User: A lysine on one strand of the transcription elongation factor GreA, from candidate phyla bacteria, reaches toward my nanobody. How does the interface look around it?
Target: MKEKIVLTKGKIEELEKELKLLEGTKRKELGKTLEQARLSDVSEDTDAVIAVMGDIEKVDLRIAEIKDILENAEVLSKKGCSVNKVQVGSEVKVKVGNKTLSFNIVSEVESDPSANKISDNSPLGKALLKAKKGDSVKLQIDGRDVEYKVMDIC
Starting nanobody: QVKLQQSGGGLVQPGGSLRLSCAASESIFSFDVMGWYRQAPGNQRELVATILDGRITNYADSVKGRFTISRDNAKNTVYLQMNNLEPGDTAVYYCNLDVISGGTVVGDYWGQGTQVTVSS

In silico complex, binder last:
């Protein structure tokens, strides 16, 4: 039995939209392209046919991946900043060195480095899960120990 | 021993832009914490931007949406892009690097400071 994946409602809707596009428009367009490539060279496979078949395989793999994610998805339920430990969906404020930073712990599917969203599967995300306000969490990075003190959880 | 060499800064009119640079003499690692501070005359030094892991960035409320901190690991350089500058942004800007080992700060390095003046 596969582990459930916690996702926001918005991410679920985004994945459903992508699935519809891939199964419909994109797959149909590639099918037409493959048919046209084969009609141009009926005696043997060409580089064009091989390339289109590769594109179809990539689309089919993505379709399967999205279906698996959606089948195992749970909608994130979070109420305000009244949490006592870090969980997926938490905004965590940490002290590291002489500086304080905030970021979000999210599922791997929602990880976005440019939006300060740290995967729950990353070394830092894993180490912070279930930590409480005031806890210190240590990671060994590049041969050095780095300590992150949890200052606040929202 | 890390040396931080700052460049950029100067005089600009309100609404203008400046880009500050801070080059480190040694490699900056993803776990090293870098930030930009500023100090106006008669005031305490305040943290305005922080970067960790090359991608986790935090900003003081007074500069959010106007300032952007970034890092180029190939050049060992951290930047502060300052847009839509206001007279209240006038200060000496300092870059800072925290080097951490064994759960403690083992190196706390500062650049020499760069004057930014926003004047009508």
């Amino acid at each position: 039995m596969k582990e459930k994946i916690v996702l926001t409602k918005g991410k679920i809707e985004e994945l459903e939209k992508e699935l519809k596009l891939l199964e419909g428009t994109k797959r149909k367009e590639l099918g037409k392209t493959l048919e046209q490539a084969r009609l141009s060279d009926v005696s043997e496979d060409t580089d064009a046919v091989i390339a289109v078949m590769g594109d179809i395989e990539k689309v089919d793999l993505r379709i399967a991946e999205i279906k698996d994610i959606l089948e195992n998805a749970e909608v994130l339920s979070k109420k305000g900043c009244s949490v006592n430990k870090v969980q997926v969906g938490s905004e965590v404020k940490v002290k590291v060195g002489n500086k304080t930073l905030s970021f979000n712990i999210v599922s791997e599917v929602e990880s976005d480095p440019s939006a300060n969203k740290i995967s729950d599967n990353s070394p830092l995300g894993k180490a912070l899960l279930k930590a409480k306000k005031g806890d210190s969490v240590k990671l060994q990075i590049d041969g050095r120990d780095v300590e992150y003190k949890v200052m606040d959880i929202c | 021993q890390v040396k931080l060499q700052q460049s950029g800064g100067g005089l600009v009119q309100p609404g203008g832009s400046l880009r500050l640079s801070c080059a480190a003499s040694e490699s900056i690692f993803s776990f090293d914490v870098m930030g930009w501070y500023r100090q106006a005359p008669g005031n305490q030094r305040e943290l305005v931007a922080t970067i960790l892991d090359g991608r986790i960035t935090n900003y003081a409320d007074s500069v959010k949406g106007r300032f952007t901190i970034s890092r180029d690991n190939a050049k060992n350089t951290v930047y502060l892009q300052m847009n839509n500058l206001e007279p209240g942004d006038t200060a000496v800007y300092y870059c800072n690097l925290d080097v951490i080992s064994g759960g403690t700060v083992v190196g706390d390095y500062w650049g020499q400071g760069t004057q930014v003046t926003v004047s009508s």

Advisor: That lysine is K99. The binder's V33, Y37 and T50 lie against it, N96 hydrogen-bonds to it, and D98 forms a salt bridge with it. Nearby, CDR2 covers the target's L101 and F103, while CDR1 meets its I141 to V146 stretch. Numbering is sequential along each chain, with no antibody scheme. All structures and outcomes here are computed predictions, and real binding may differ.

User: The starting nanobody is the template, meaning the best design so far. What happens with V33→W?

Advisor: The variant is expected to be a weaker binder. V33 in CDR1 fits against the target's V96 and K99, and with tryptophan the model finds no reliable pose. The large ring probably crowds a space that suits valine. The template stays.

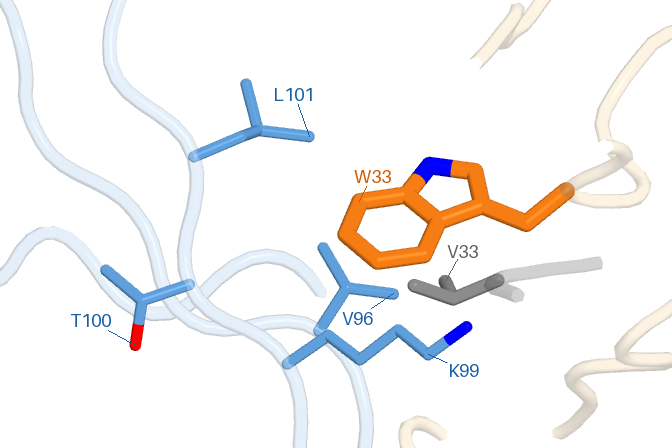
V33→W near the target's V96, K99 and L101, with the old side chain gray, the new one orange and target residues blue. Each close-up shows one of several predicted models, with close polar atoms joined by dashes; a bond that most other predictions lack is treated as absent in the text.

User: What about S101→G in CDR3?

Advisor: This is also expected to bind more weakly, so serine remains. The binder's S101 only grazes the target's R144 and D145, yet the glycine variant has no dependable placement. Such light contact hardly explains that, though glycine may make the loop too flexible.

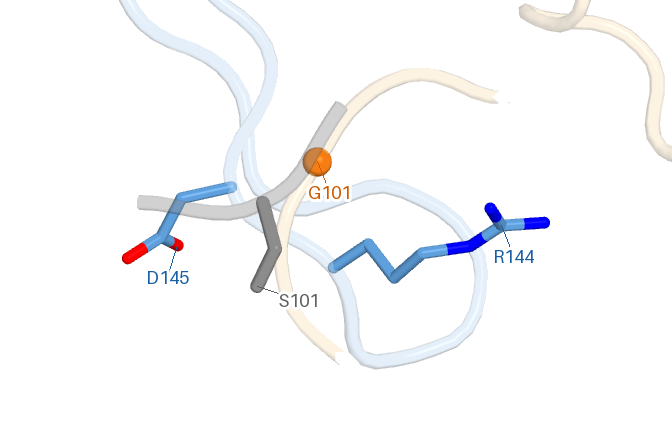
S101→G beside the target's R144 and D145.

User: The next round combines F29→E, R55→L and G102→R. How does it fare?

Advisor: A weaker binder is expected, and none is kept. In the template, F29 brushes the target's D142 and R144, R55 rests on its P113, and G102 pairs backbone to backbone with its D145. The variant's pose is uncertain, and the three changes cannot be judged separately.

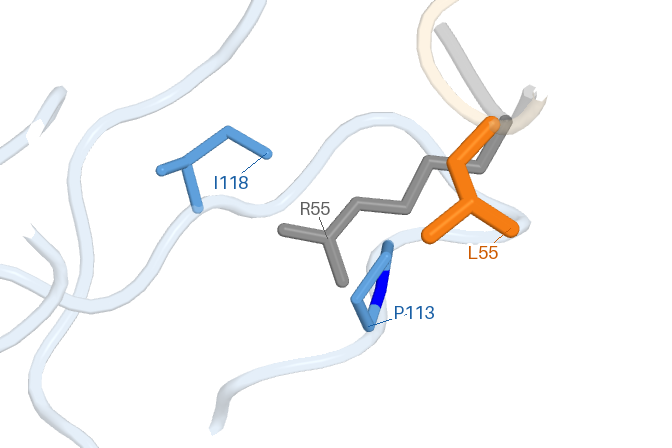
R55→L with the target's P113 and I118.

User: And I56→S in CDR2?

Advisor: Serine is expected to give a weaker binder. I56 sits on a hydrophobic patch formed by the target's L101, F103 and I118. A small polar side chain would probably leave that patch poorly covered, and no convincing pose emerges. Isoleucine stays.

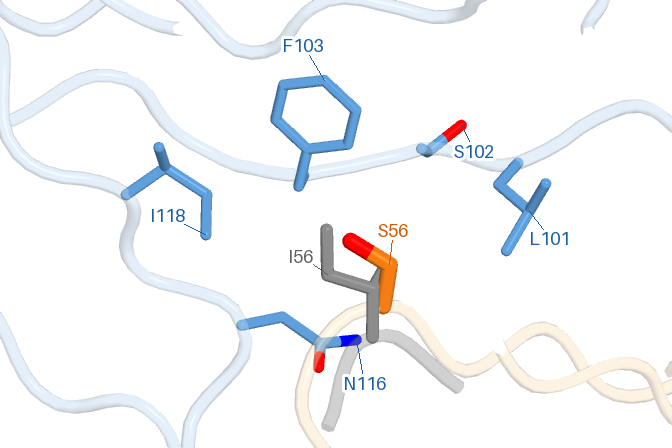
I56→S, overlaid on the template's pose, near the target's L101, F103 and I118.

User: What does D53→M do, also in CDR2?

Advisor: It is expected to make a stronger binder, and this becomes the template. D53 has no consistent contact, whereas methionine lightly reaches the target's L124 and Y148. A flexible nonpolar chain plausibly suits these neighbors better than a charge. Elsewhere, the binder's S30 gains a backbone hydrogen bond to R144 and its L47 meets K99, while its F31 leaves R144 and its R55 leaves P113.

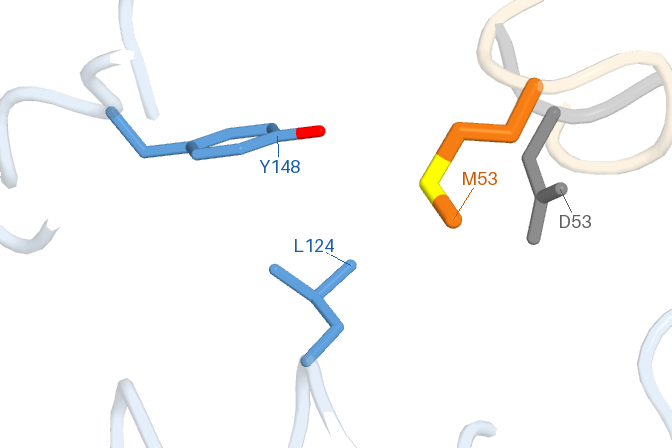
D53→M near the target's L124 and Y148.

User: What about I100→V, G103→P and V105→T together in CDR3?

Advisor: Together they are expected to yield a weaker binder. V100 keeps isoleucine's contacts with the target's V96, G97 and R144 but loses V146. P103 rests against the target's E147, giving up glycine's backbone hydrogen bond to it, and T105 trades packing on G97 for hydrogen bonds to N98. The binder's L47 and T50 also lose contact with K99 and L101, respectively. The new bonds apparently do not repay the losses, but no single change can be blamed. The template stands.

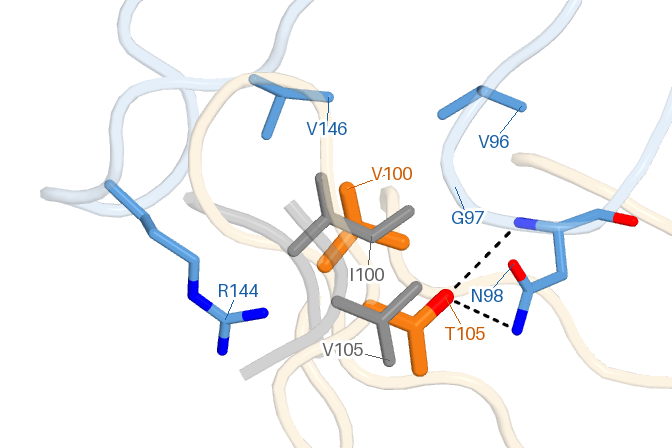
I100→V and V105→T with the target's V96, G97, N98, R144 and V146.

User: And I100→Y alone?

Advisor: The expectation is a much weaker binder, with no trustworthy pose. I100 nestles among the target's V96, G97 and V146, its backbone bonded to R144. Tyrosine's long, rigid ring may not fit there, so isoleucine is retained.

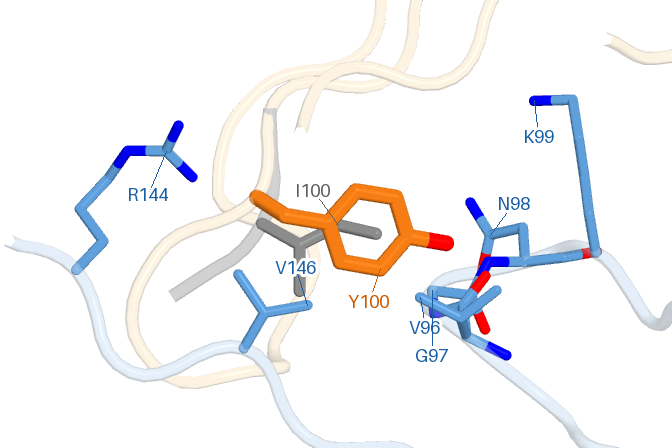
I100→Y, overlaid on the template's pose, among the target's V96, G97, R144 and V146.

User: How does V105→T do by itself?

Advisor: It is expected to be a far weaker binder and is dropped. V105 lies against the target's G97, and threonine swaps a methyl for a hydroxyl, which may suit that contact less. The model cannot place this variant reliably, although the earlier combination containing T105 has a pose. The contacts do not explain that difference.

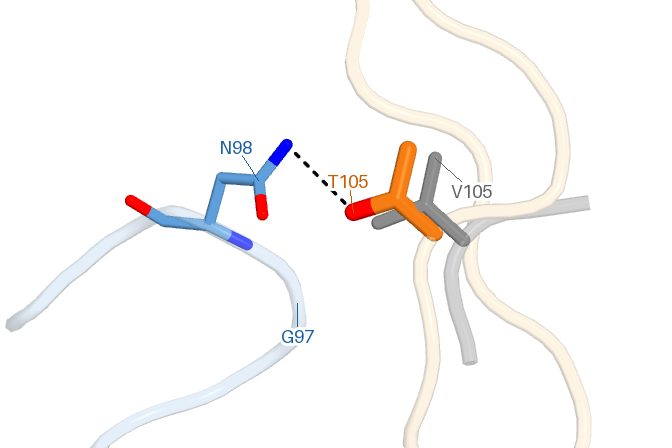
V105→T beside the target's G97 and N98.

User: The next round has F31→Y and D32→Y in CDR1, with V99→Y in CDR3. What is predicted?

Advisor: This design is expected to be a stronger binder, and all three enter the template. Y31 leans on the target's R144, where F31 has no stable contact by this stage; aromatic rings often pair well with arginine. Y32 gives up aspartate's salt bridge to R144, and Y99 gives up valine's contact with it, neither finding a steady replacement. The pose shifts too: the binder's S30 hydrogen-bonds to D142, its M53 reaches I141, and its I56 exchanges I118 for L124. The benefit may lie in that rearrangement, and no one change can take the credit.

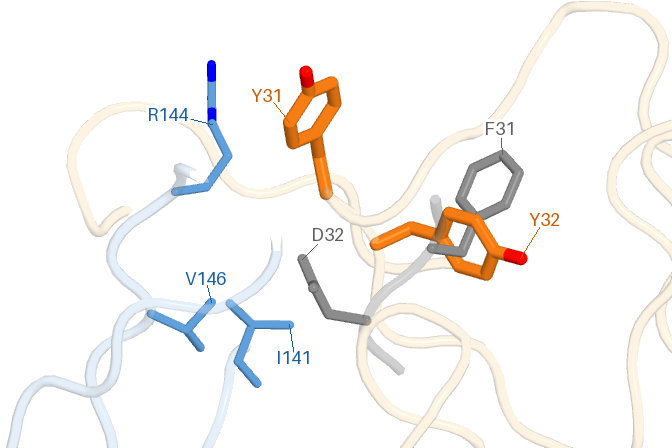
F31→Y and D32→Y near the target's I141, R144 and V146.

User: What if M53→D restores the original residue?

Advisor: That is expected to be a much weaker binder. M53 now lies on the target's I141 and V146, and aspartate leaves the pose unresolved. Putting a charge against those hydrophobic side chains is probably costly, which agrees with the earlier change in the opposite direction. Methionine stays.

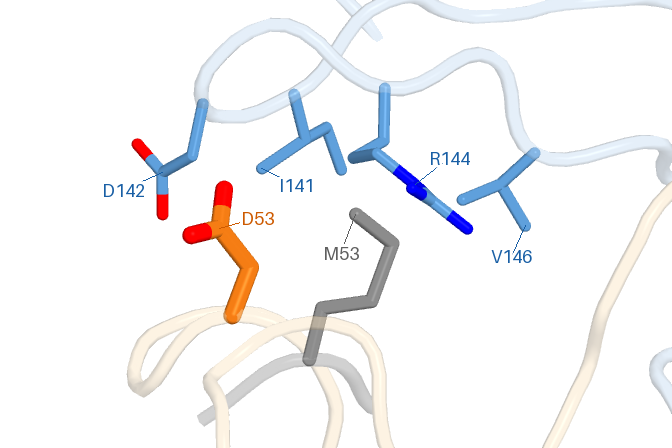
M53→D, overlaid on the template's pose, by the target's I141, D142, R144 and V146.

User: And its neighbor, L52→E?

Advisor: Glutamate is expected to make a far weaker binder, so leucine remains. L52 touches the target's V96 and Y148 in this template, and the variant has no credible placement. A carboxylate there would likely lose water without finding a compensating partner.

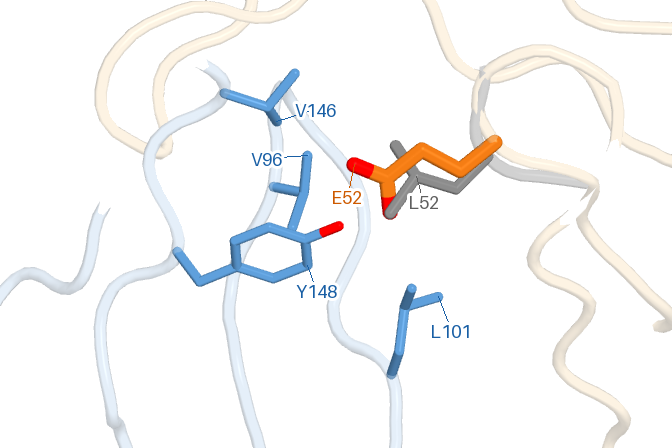
L52→E, overlaid on the template's pose, among the target's V96, L101, V146 and Y148.

User: What about V33→A, L52→Q and I100→P together?

Advisor: A much weaker binder is expected, without a settled pose, and the template is unchanged. V33 lies on the target's K99, L52 on its V96 and Y148, and I100 on its V96 and G97. Alanine shortens a side chain, glutamine adds polarity, and proline constrains the backbone. Any of these could disturb the nonpolar packing.

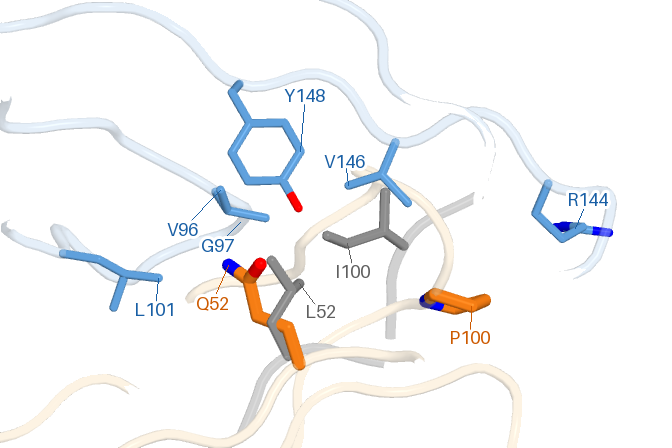
L52→Q and I100→P, overlaid on the template's pose, near the target's V96, G97, V146 and Y148.

User: How does N96→F fare in CDR3?

Advisor: The model expects a far weaker binder and cannot dock it with confidence. N96 hydrogen-bonds to the target's K99. Phenylalanine cannot accept that bond and adds bulk to the lysine's close surroundings, which may explain the result. Asparagine is kept.

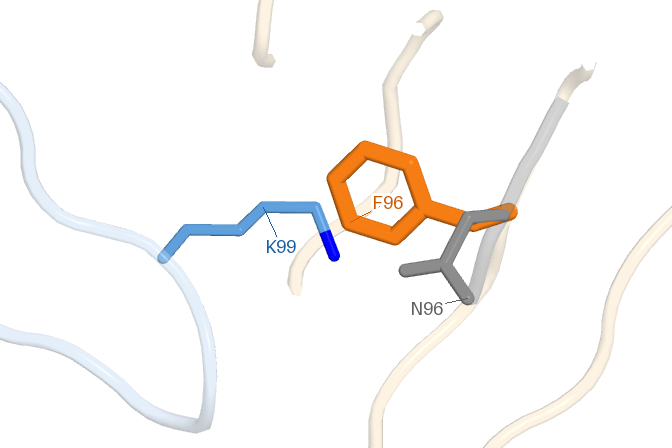
N96→F, overlaid on the template's pose, beside the target's K99.

User: And S30→R in CDR1?

Advisor: It too is expected to be a much weaker binder. S30 touches and hydrogen-bonds to the target's D142. Arginine could in principle form a salt bridge there, but no reliable pose appears. It may be too long for a spot that serine already reaches. The template keeps S30.

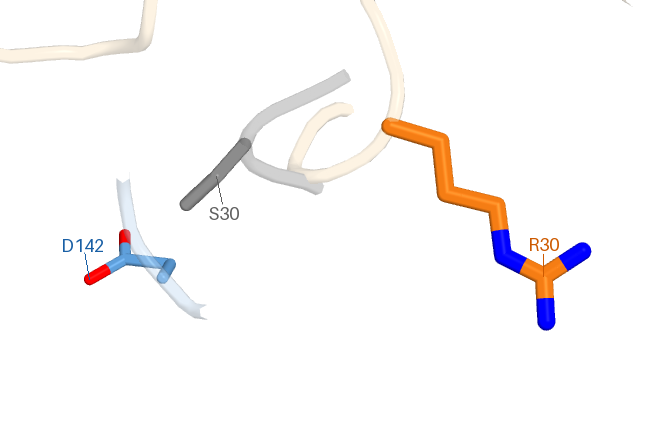
S30→R, overlaid on the template's pose, beside the target's D142.

User: What comes of R55→S in CDR2?

Advisor: The variant is expected to be a stronger binder and takes over as the template. Neither residue holds a steady contact with the target, so the contacts offer no direct explanation. Elsewhere, the binder's M53 gains the target's R144, while its S30 loses the D142 hydrogen bond and its I100 leaves V96. Removing a long, unpaired charged chain may help the loop settle.

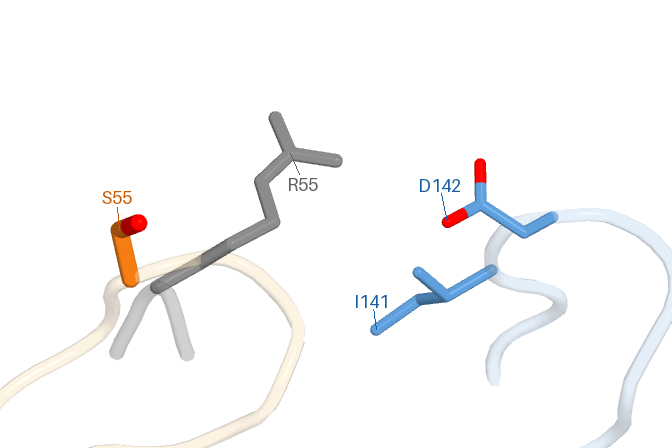
R55→S with the target's I141 and D142.

User: What about I56→Y?

Advisor: With tyrosine, a far weaker binder is expected, and the pose becomes uncertain. I56 here covers the target's F103 and L124. Since serine also fares worse in an earlier template, this patch seems to prefer a medium-sized nonpolar side chain. Isoleucine remains.

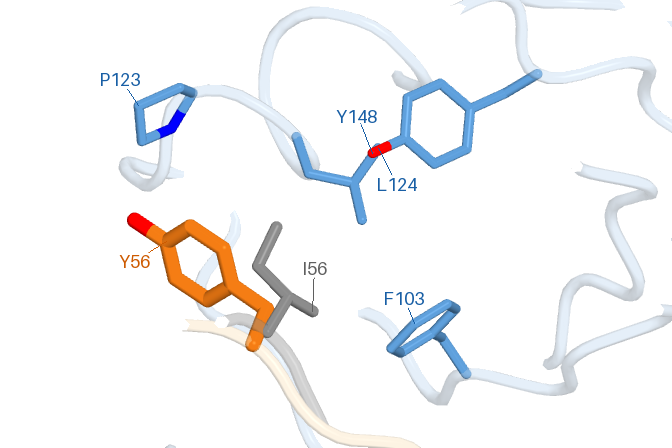
I56→Y, overlaid on the template's pose, near the target's F103, P123, L124 and Y148.

User: And a round with T50→F, N96→D and D98→Y?

Advisor: The combination is expected to be a much weaker binder and is set aside. T50 rests on the target's L101, N96 hydrogen-bonds to its K99, and D98 forms the salt bridge with that lysine. The variant has no dependable pose. Moving the negative charge to 96 apparently cannot offset losing D98 and adding two rings, though the individual effects are unknown.

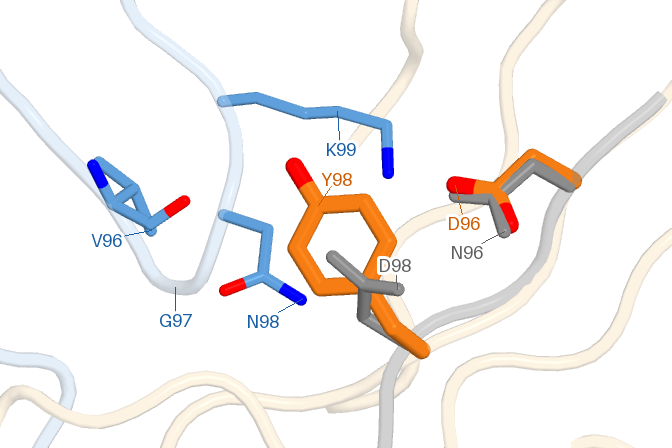
N96→D and D98→Y, overlaid on the template's pose, near the target's V96, G97, N98 and K99.

User: What does Y32→D do in CDR1?

Advisor: It is expected to give a stronger binder and becomes the template. By now Y32 lies against the target's R144 and V146, while the restored aspartate has no lasting contact, not even its original salt bridge. The contacts do not account for the gain, but the result suggests that Y32 was carried along by its companion changes.

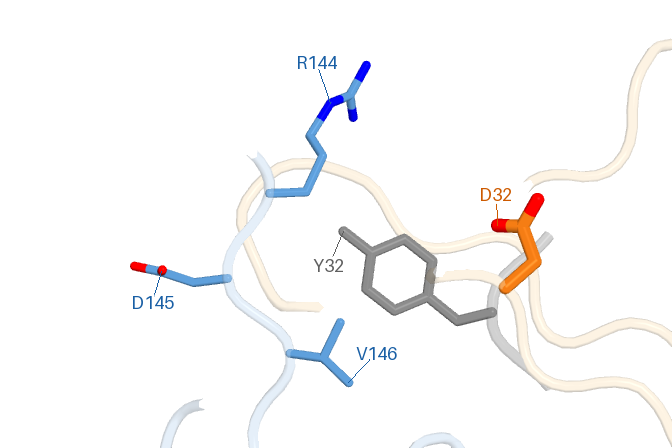
Y32→D near the target's R144, D145 and V146.

User: Which design comes out best overall?

Advisor: That latest template, which carries F31→Y, D53→M, R55→S and V99→Y. It is expected to be a far stronger binder than the start, and its interface is predicted with confidence.
Final nanobody: QVKLQQSGGGLVQPGGSLRLSCAASESIFSYDVMGWYRQAPGNQRELVATILMGSITNYADSVKGRFTISRDNAKNTVYLQMNNLEPGDTAVYYCNLDYISGGTVVGDYWGQGTQVTVSS

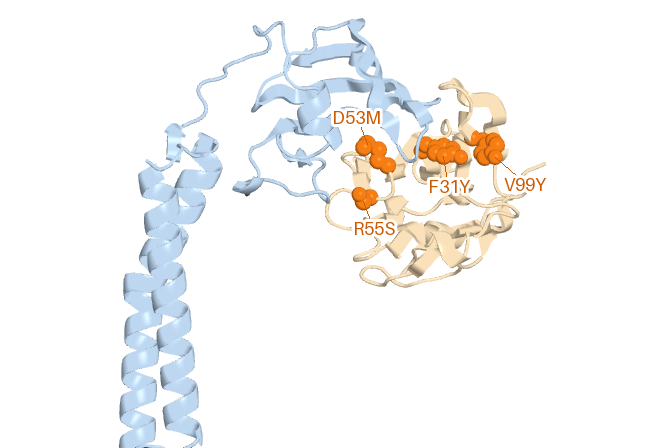
The whole final complex, with the target pale blue, the binder pale orange and side chains that differ from the start as orange spheres.

User: What does this target want from a binder?

Advisor: The predictions favor enclosing the target's K99 with polar partners and snug packing. The binder's N96 supplies a hydrogen bond and D98 a salt bridge, while V33, Y37, L47 and T50 line the lysine.

They also favor medium-sized hydrophobic side chains in CDR2: L52 on the target's Y148, M53 on its L139, I141 and Y148, and I56 on its F103 and L124. Beside them, the binder's N58 hydrogen-bonds to the backbone of S102, and serine is preferred to arginine at binder position 55. In CDR1, the small S30 again bonds to the target's D142 and Y31 covers its I141 and R144, although Y31 and Y99 are never tested alone. In CDR3, the predictions favor keeping I100, S101 and V105, the last against the target's G97 and N98.

On the binder, they argue against acidic residues at 52 and 53, large aromatics at 33, 56, 96 and 100, arginine at 30, serine at 56, glycine at 101 and threonine at 105.